# Designing a minibinder against a Myroides DUF4252 protein

The target is a DUF4252 domain-containing protein from Myroides, possibly just one domain of it.

Target sequence: MKYIIKKAIITLLFVFGFSLNFFAQEAFSEFEKDKQVNNVIVNKKMFEMMSNVKVNQSSEEDKAYFNLIKKLDNLRVFHTKNDASKSKMTTAVADYASKKGLKQFSSSNKNGAEVTIYINKDGSATNVNELVMLNQDSSKGENSIMYLQGSFSINEISALTNKMNLPVGDSFK

Starting binder, 70 residues: EEVRRLRLRGYEVEVRRRGDATHLRIRRVGSPRAARFVYRDDELEARNLDDVEGNHAEVMAIAAQVAQEL

The predicted pose of the binder on its target:
Amino acid sequence: MKYIIKKAIITLLFVFGFSLNFFAQEAFSEFEKDKQVNNVIVNKKMFEMMSNVKVNQSSEEDKAYFNLIKKLDNLRVFHTKNDASKSKMTTAVADYASKKGLKQFSSSNKNGAEVTIYINKDGSATNVNELVMLNQDSSKGENSIMYLQGSFSINEISALTNKMNLPVGDSFK
Amino acid sequence: EEVRRLRLRGYEVEVRRRGDATHLRIRRVGSPRAARFVYRDDELEARNLDDVEGNHAEVMAIAAQVAQEL
């Protein structure tokens, strides 16, 4: 326990979703155990705790960030430079989007980074409940997945990714 | 009193349980300046977040994550 905790970045412990179906898994959970993949995981309880922390909200980006985290339920980010893990991420995103009936919201290529964003089928740029982003950066040899649940607009995401220093490259700039 | 130490995303986290509360100190690796948090009764309070070098929102997320594990 102590040895694992000294090495741990994120824990999977909170059982959101298991109250309804104990066979359900968190999105992209296969990457949580992959030692070649870095992760950032924030669940609903963590967002609630963060939203209650008293902080000086001095900038417009700070205000946007704190307003956003009150509307978020789940954040899961995965990042890797490992070739096998990169390939698994590409497959996992395509499979997840197909299985959940997500629609492709955008696809872009800047400076060797291909960024594809899927959202819930009934979503729009200003009303998203479930988002999956895949960043395939061949210039840096990196892939990342961002999974986000809540009630948000696409334009709000940059405040989150910037303030949390998420390893998603320029995906939301 | 048990003291646990972690390293997450370039930060060092020190966890101390004191009575009914858990105290967190979070600092960027190599920095003398740490943010302090107190976790009690499912509430997380930041004591000096402005003192830490680095991204305040990232430090808050790390604190919340660690508190959830304990």
């Amino acid at each position: 326990m102590k040895y694992i905790i000294k090495k741990a970045i994120i824990t999977l412990l909170f059982v959101f979703g298991f109250s309804l179906n104990f066979f359900a898994q968190e999105a992209f959970s296969e990457f949580e155990k992959d030692k070649q993949v870095n992760n950032v995981i924030v669940n609903k309880k963590m967002f609630e705790m963060m939203s209650n922390v008293k902080v000086n909200q001095s900038s417009e980006e700070d205000k946007a960030y704190f307003n956003l985290i009150k509307k978020l339920d789940n954040l899961r980010v995965f990042h890797t430079k490992n070739d096998a893990s990169k390939s698994k991420m590409t497959t996992a995103v395509a499979d997840y989007a197909s299985k959940k009936g997500l629609k492709q919201f955008s696809s872009s290529n800047k400076n060797g980074a291909e960024v594809t964003i899927y959202i819930n089928k009934d979503g729009s740029a200003t009303n998203v409940n479930e988002l999956v982003m895949l960043n395939q950066d061949s210039s840096k040899g990196e892939n990342s997945i961002m999974y986000l649940q809540g009630s948000f607009s696409i334009n709000e995401i940059s405040a989150l990714t910037n303030k949390m220093n998420l390893p998603v490259g320029d995906s939301f700039k | 009193e048990e003291v646990r130490r972690l390293r997450l995303r370039g930060y060092e986290v020190e966890v101390r349980r004191r009575g009914d509360a858990t105290h967190l100190r979070i600092r960027r690796v190599g920095s003398p300046r740490a943010a302090r948090f107190v976790y009690r009764d499912d509430e997380l309070e930041a004591r000096n977040l402005d003192d830490v070098e680095g991204n305040h929102a990232e430090v808050m997320a790390i604190a919340a994550q660690v508190a959830q594990e304990l």

The target site includes helical residues such as Lys45, Met46, Met49, Met50, Tyr65 and Met164, strand residues Val40 and Val42, and nearby loops. All structures and binding outcomes here come from computation, and none has been measured. The starting binder has no reliably predicted position on the target.

## 1. Q65I/Q68W

If the Q65I/Q68W variant were made, would it lose grip on the target? Yes, its predicted grip loosens. Two polar glutamines in the binder's helix become hydrophobic, but neither design docks convincingly, so contacts cannot explain the decline.

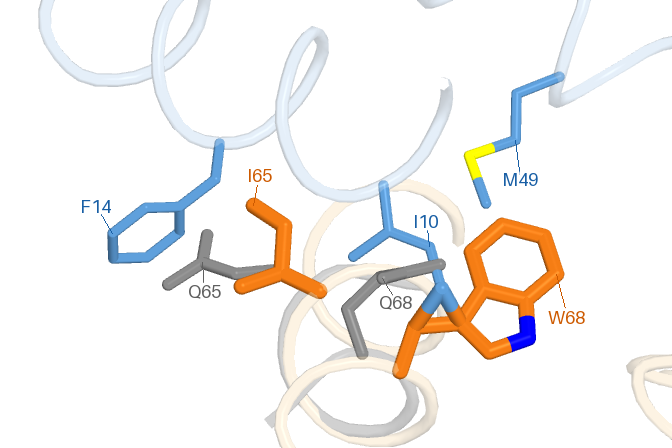
Q65I/Q68W near target Ile10, Phe14 and Met49, with the old binder laid onto the new pose, old side chains gray, new ones orange and target residues blue. In every panel, a dashed line is a polar contact in that particular model; the description keeps to bonds found in a majority of the models.

## 2. R9M

Would the R9M variant bind less well than the best design so far, still the starting one? Yes, less well, by prediction. A binder loop loses a positive charge, and the placement remains too uncertain to interpret.

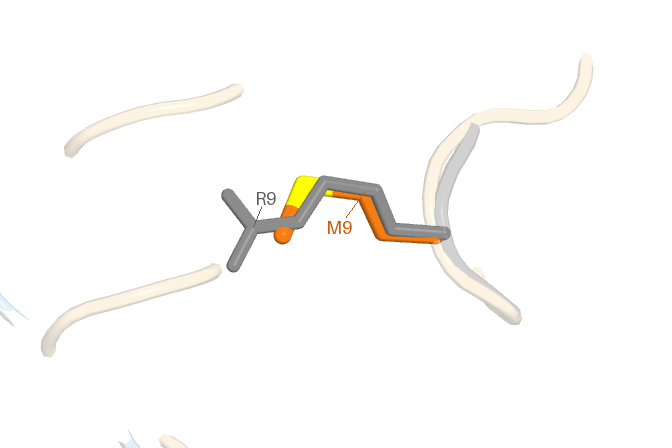
R9M, with the old binder laid onto the new pose and no target residue close enough to draw.

## 3. E2Q/Y39E/Q68N

Is E2Q/Y39E/Q68N an upgrade? No, a predicted downgrade. The binder loses a loop charge, trades a strand aromatic for an acid and shortens a helix amide, again without trustworthy contacts.

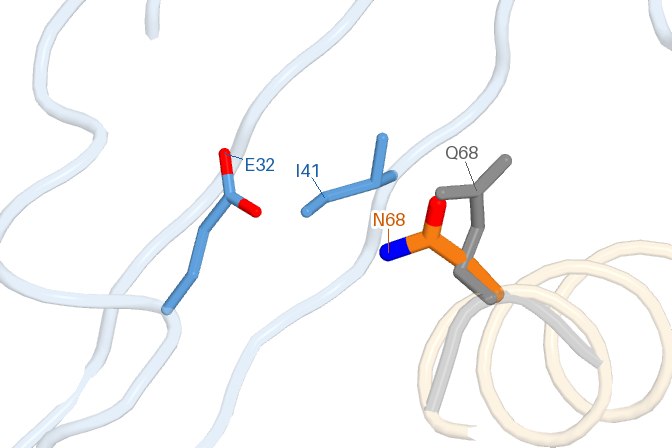
Q68N near target Glu32 and Ile41, with the old binder laid onto the new pose.

## 4. Y39H/E58S/E69D

Would Y39H/E58S/E69D likely compromise the binder's hold? Yes, the modelled hold weakens. Smaller side chains at one strand and two helix positions leave the binder just as hard to place.

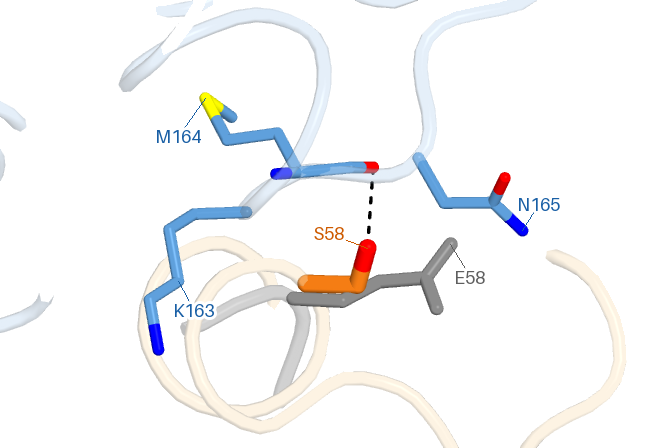
E58S beside target Lys163, Met164 and Asn165.

## 5. D42S/A46K/E58D

If the D42S/A46K/E58D variant were made, would its grip loosen? Yes, it is expected to. The binder drops a loop acid, gains a strand lysine and shortens a helix acid, with no dependable interface to show which matters.

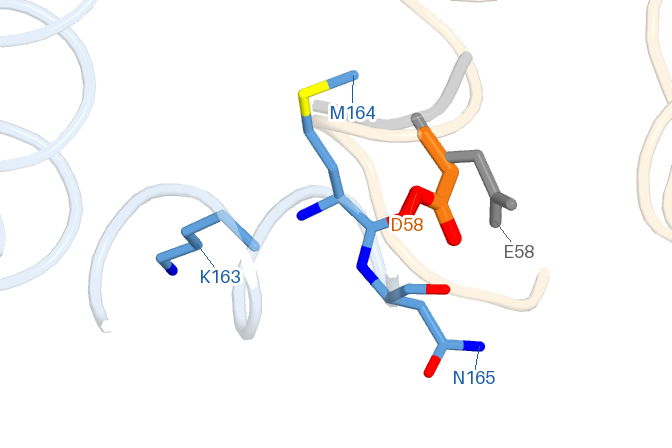
E58D beside target Lys163, Met164 and Asn165.

## 6. A61M

Would the A61M variant bind less well than the starting design? No, it is predicted to bind far better. A well-defined complex appears, with Met61 reaching from the binder's helix to target Val40, Val42, Met50 and Met164. Its long, flexible side chain probably fills a hydrophobic hollow that alanine cannot. This variant becomes the best design so far.

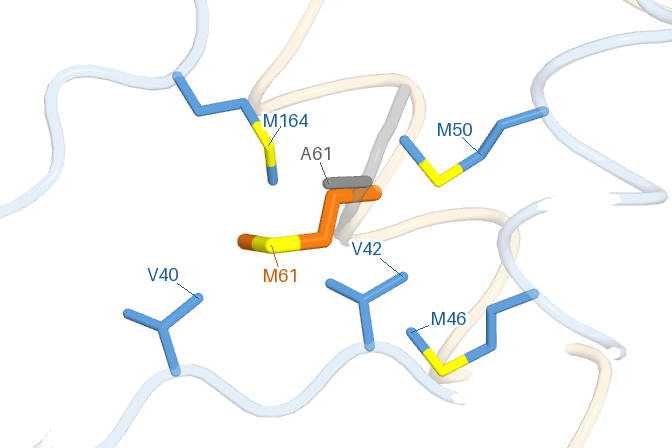
A61M among target Val40, Val42, Met46, Met50 and Met164.

## 7. A57H

Is A57H an upgrade? No, a large predicted downgrade. Ala57 in the binder's helix rests against target Tyr65, Lys163 and Met164. With the larger, polar histidine, the binder's placement becomes uncertain, and no contacts reveal why. The mutation is set aside.

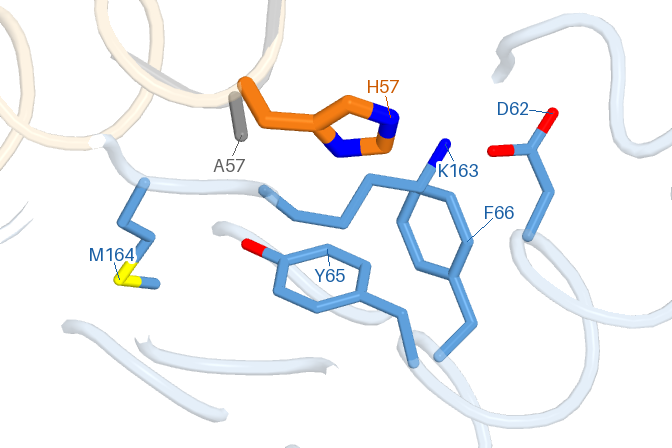
A57H beside target Asp62, Tyr65, Phe66, Lys163 and Met164.

## 8. A46L/D50I/Q68E

Would A46L/D50I/Q68E likely compromise the hold? Yes, severely in the model, which can no longer place the binder. Binder Ala46 (strand) and Asp50 (loop) only graze target Val53 and Asn56, while helix residue Gln68 hydrogen-bonds to target Asn43 and contacts Met46. Either the added hydrophobic bulk or the new charge could be responsible.

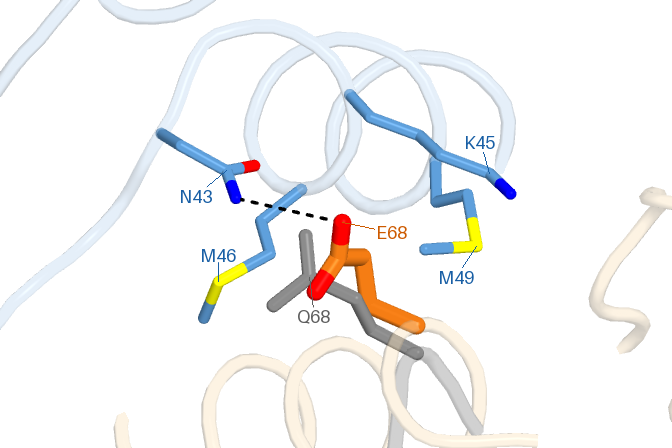
Q68E near target Asn43, Lys45, Met46 and Met49.

## 9. A57H/Q68D

If the A57H/Q68D variant were made, would it lose grip? No, its predicted grip tightens. Binder His57 keeps alanine's contacts with target Tyr65 and Lys163, exchanges Met164 for Phe66, and hydrogen-bonds to Asp62. Binder Asp68 preserves glutamine's links to target Asn43 and Met46, and binder Tyr39 gains a hydrogen bond to target Lys45.

Since A57H alone fares badly, histidine seems to need this context, though Q68D is untested alone. Both mutations carry forward.

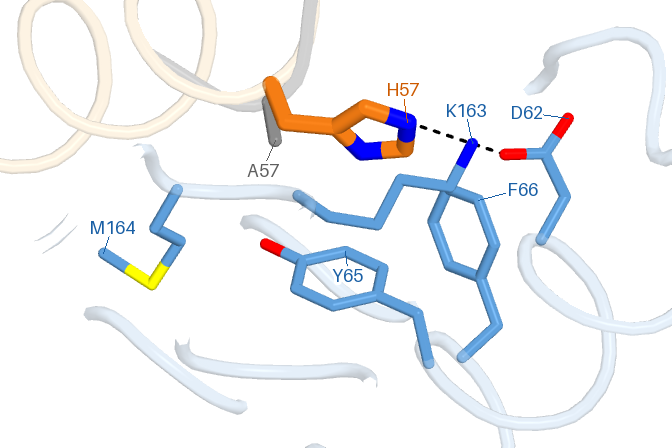
A57H beside target Asp62, Tyr65, Phe66, Lys163 and Met164.

## 10. R9H/E58L/M60I

Would R9H/E58L/M60I bind less well than the best design so far? No, predicted binding is far better. In the binder's helix, Ile60 contacts target Met50 and Val53, where methionine met Val53 and Phe66. Leu58 gives up glutamate's faint contact with target Lys163. Binder His9 stays against target Val40 but lacks arginine's hydrogen bond to the Asn39 backbone.

Binder Met61 also trades target Val40 for Met46, and binder Ala64 gains target Met49. The helix may sit better against these methionines, but no single mutation can be credited. All three carry forward.

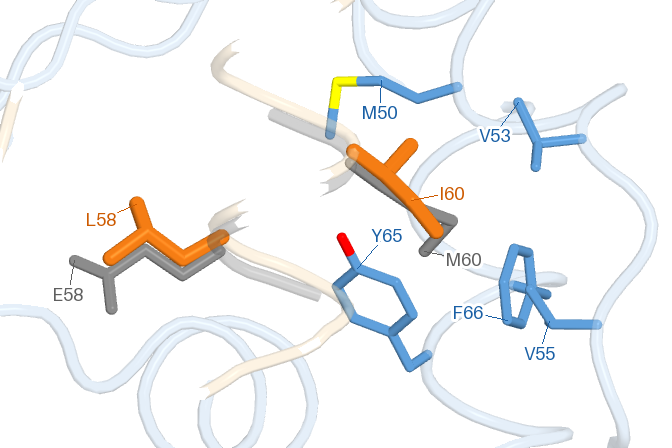
M60I and E58L with target Met50, Val53, Val55, Tyr65 and Phe66.

## 11. A46Y/M61I

Is A46Y/M61I an upgrade? No, a steep predicted downgrade, with no settled complex. Binder Met61 contacts target Val42, Met46, Met50 and Met164, and shorter, branched isoleucine may not fit that space. Alternatively, tyrosine may crowd target Val53, which binder Ala46 only brushes.

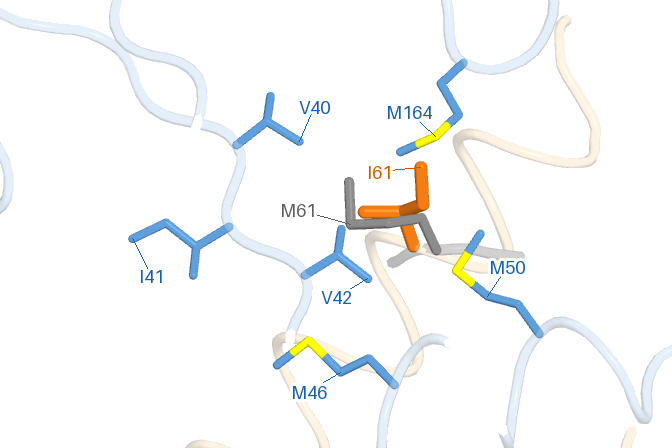
M61I among target Val40, Val42, Met46, Met50 and Met164.

## 12. Y39F/D42F/D68M

Would Y39F/D42F/D68M likely compromise the hold? Yes, the computed hold is far weaker. Binder Phe39 still contacts target Met49, but Phe42 merely skims it, forfeiting the salt bridge from binder Asp42 to target Lys45. Binder Met68 leaves target Asn43 and Met46 for Lys45 and Met49. Binder His9 and Ala67 also lose their contacts. This edge of the site probably prefers polar partners.

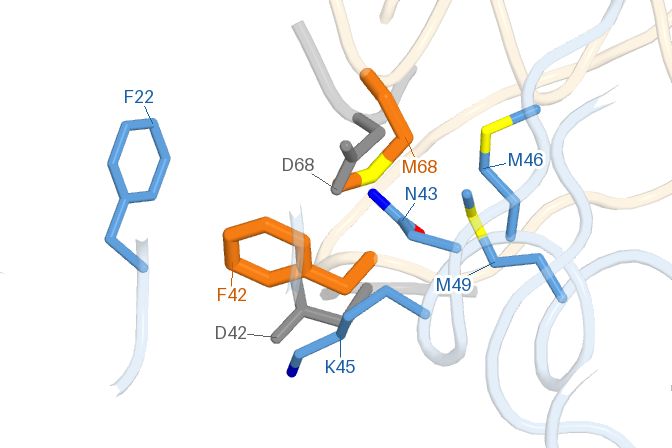
D42F and D68M near target Phe22, Asn43, Lys45, Met46 and Met49.

## 13. H57A/M61A/L70Q

If the H57A/M61A/L70Q variant were made, would it lose grip? Yes, its predicted grip loosens greatly. Binder Ala57 keeps target Tyr65 and Lys163 but loses Asp62 and Phe66, while binder Ala61 retains only target Met50. The binder's last residue makes no lasting contact either way, so the two shortened side chains are the likelier cause.

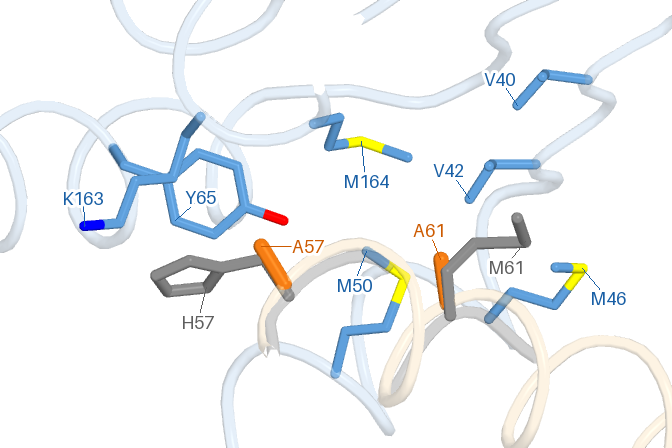
H57A and M61A with target Val42, Met46, Met50, Tyr65, Lys163 and Met164.

## 14. H9F/I60Y/Q65W

Would H9F/I60Y/Q65W bind less well than the best design so far? Yes, far less well by prediction, and the docking becomes unreliable. Large aromatics replace binder His9 at target Val40, Ile60 at Met50 and Val53, and Gln65 at Met46. They may overfill spaces that are already occupied.

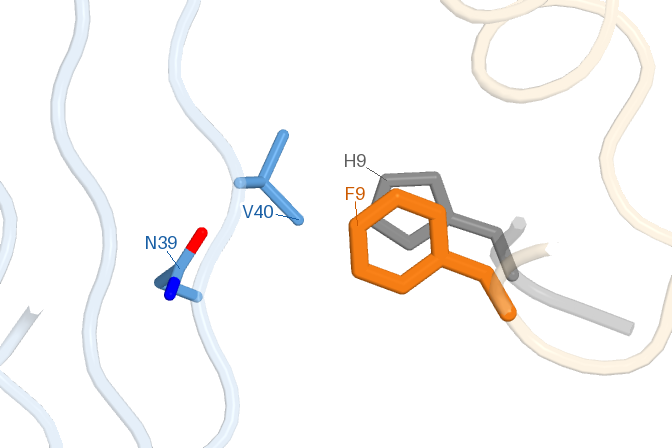
H9F beside target Asn39 and Val40.

## 15. L44Y/A67M

Is L44Y/A67M an upgrade? No, a major predicted downgrade that leaves the binder's position in doubt. Leu44 on a binder strand and Ala67 on its helix both contact target Met49, and Leu44 also reaches Val53. Enlarging both may leave too little room for that methionine.

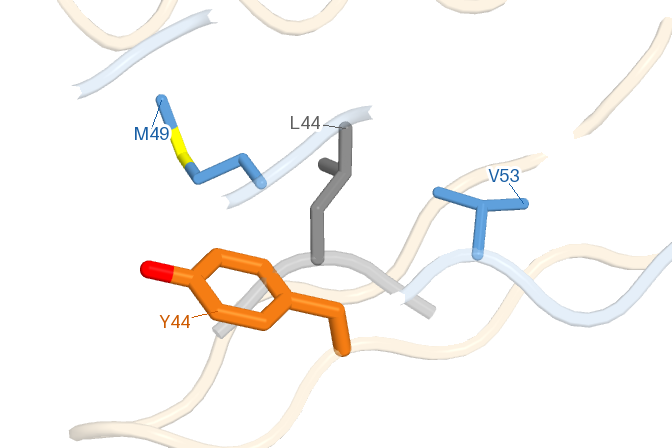
L44Y near target Met49 and Val53, with the variant laid onto the earlier design's pose.

## 16. D68N

Would D68N likely compromise the hold? Unlikely; the predicted hold stays about the same. Binder Asn68 keeps the contact with target Met46 but loses the hydrogen bond to Asn43, suggesting that neither this bond nor the charge is essential here. The best design so far keeps aspartate.

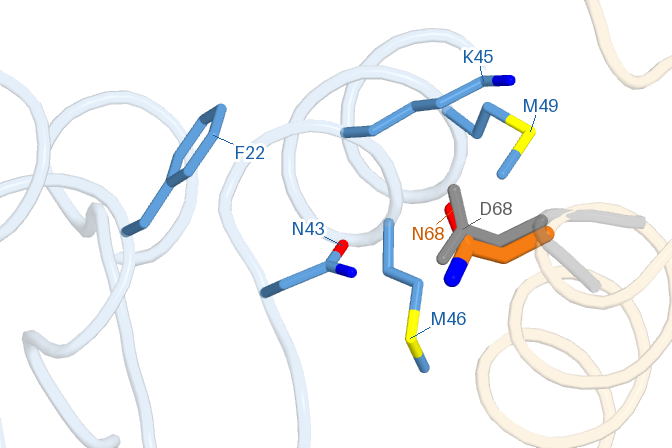
D68N near target Phe22, Asn43, Lys45, Met46 and Met49.

## 17. Y39K/L49F/H57W

If the Y39K/L49F/H57W variant were made, would it lose grip? Yes, its modelled grip loosens sharply, and no clear complex remains. Lysine replaces the binder ring lying against target Met49 and may repel target Lys45. Tryptophan may be too large for binder His57's place by target Asp62 and Tyr65. Phenylalanine enlarges binder Leu49, a loop residue that scarcely meets target Val55. The effects cannot be separated.

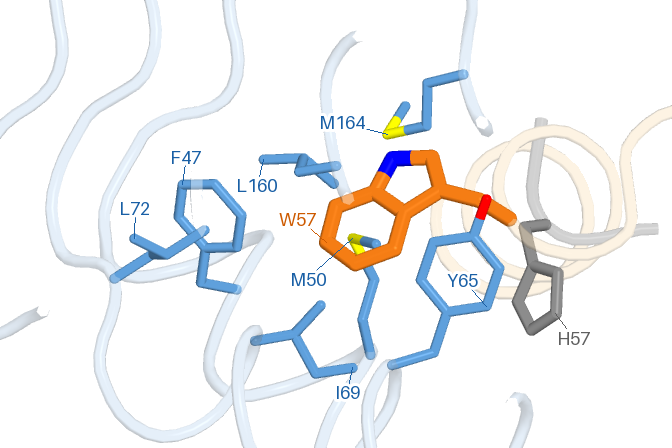
H57W with target Phe47, Met50, Tyr65, Ile69, Leu72, Leu160 and Met164.

## 18. L44M

Would the L44M variant bind less well than the best design so far? Yes, it is predicted to bind less well. Binder Met44 keeps target Val53 but loses Met49, and binder Met61 loses target Met46. Leucine's branched shape apparently fits better and may help seat the neighboring helix.

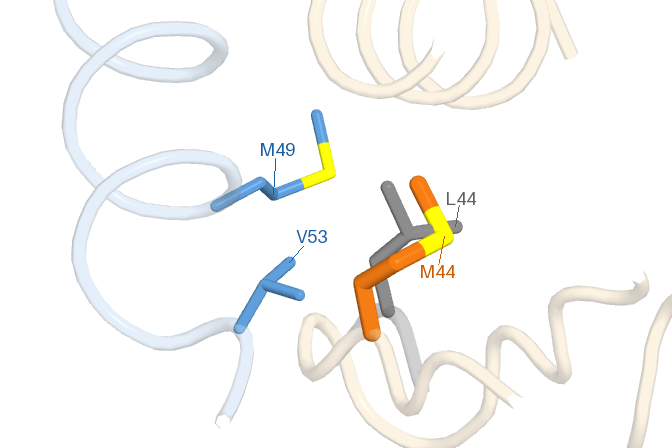
L44M beside target Met49 and Val53.

## What this target wants

The best design overall is variant 10, which carries R9H/A57H/E58L/M60I/A61M/Q68D. It has a confidently modelled interface and is predicted to bind far better than the start.

Final sequence: EEVRRLRLHGYEVEVRRRGDATHLRIRRVGSPRAARFVYRDDELEARNLDDVEGNHHLVIMIAAQVADEL

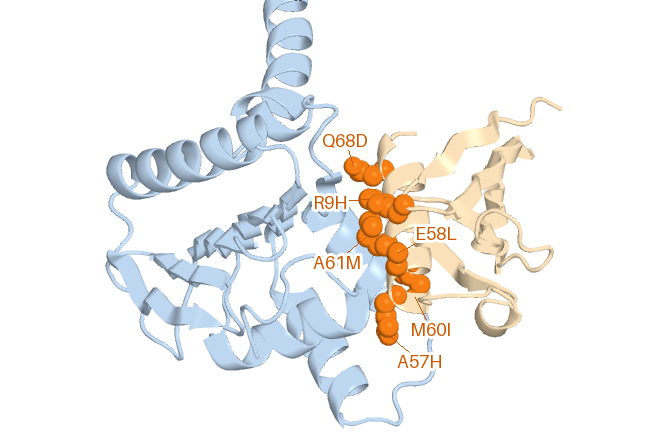
The final complex, with the target pale blue, the binder pale orange and side chains that differ from the start as orange spheres.

The predictions favor a binder helix fitted against the target's Met46, Met49 and Met50. The clearest evidence is for a long, flexible methionine at binder position 61, which also reaches target Val42 and Met164, and for leucine over methionine at binder position 44. Binder Ile60, Tyr39 and the small Ala64 and Ala67 complete this hydrophobic surface, with Gln65 and His9 alongside.

Around it, the favored design supplies polar partners: binder Asp42 for target Lys45, Asn55 for the target Lys163 backbone, and His57 for target Asp62, although that histidine's value depends on context. Binder position 68 accepts a short polar side chain, either aspartate or asparagine.

The predictions argue against shortening binder Met61, making the polar edge hydrophobic, or adding large aromatics at the interface. These warnings come from combined mutations, so they are less certain for any one position.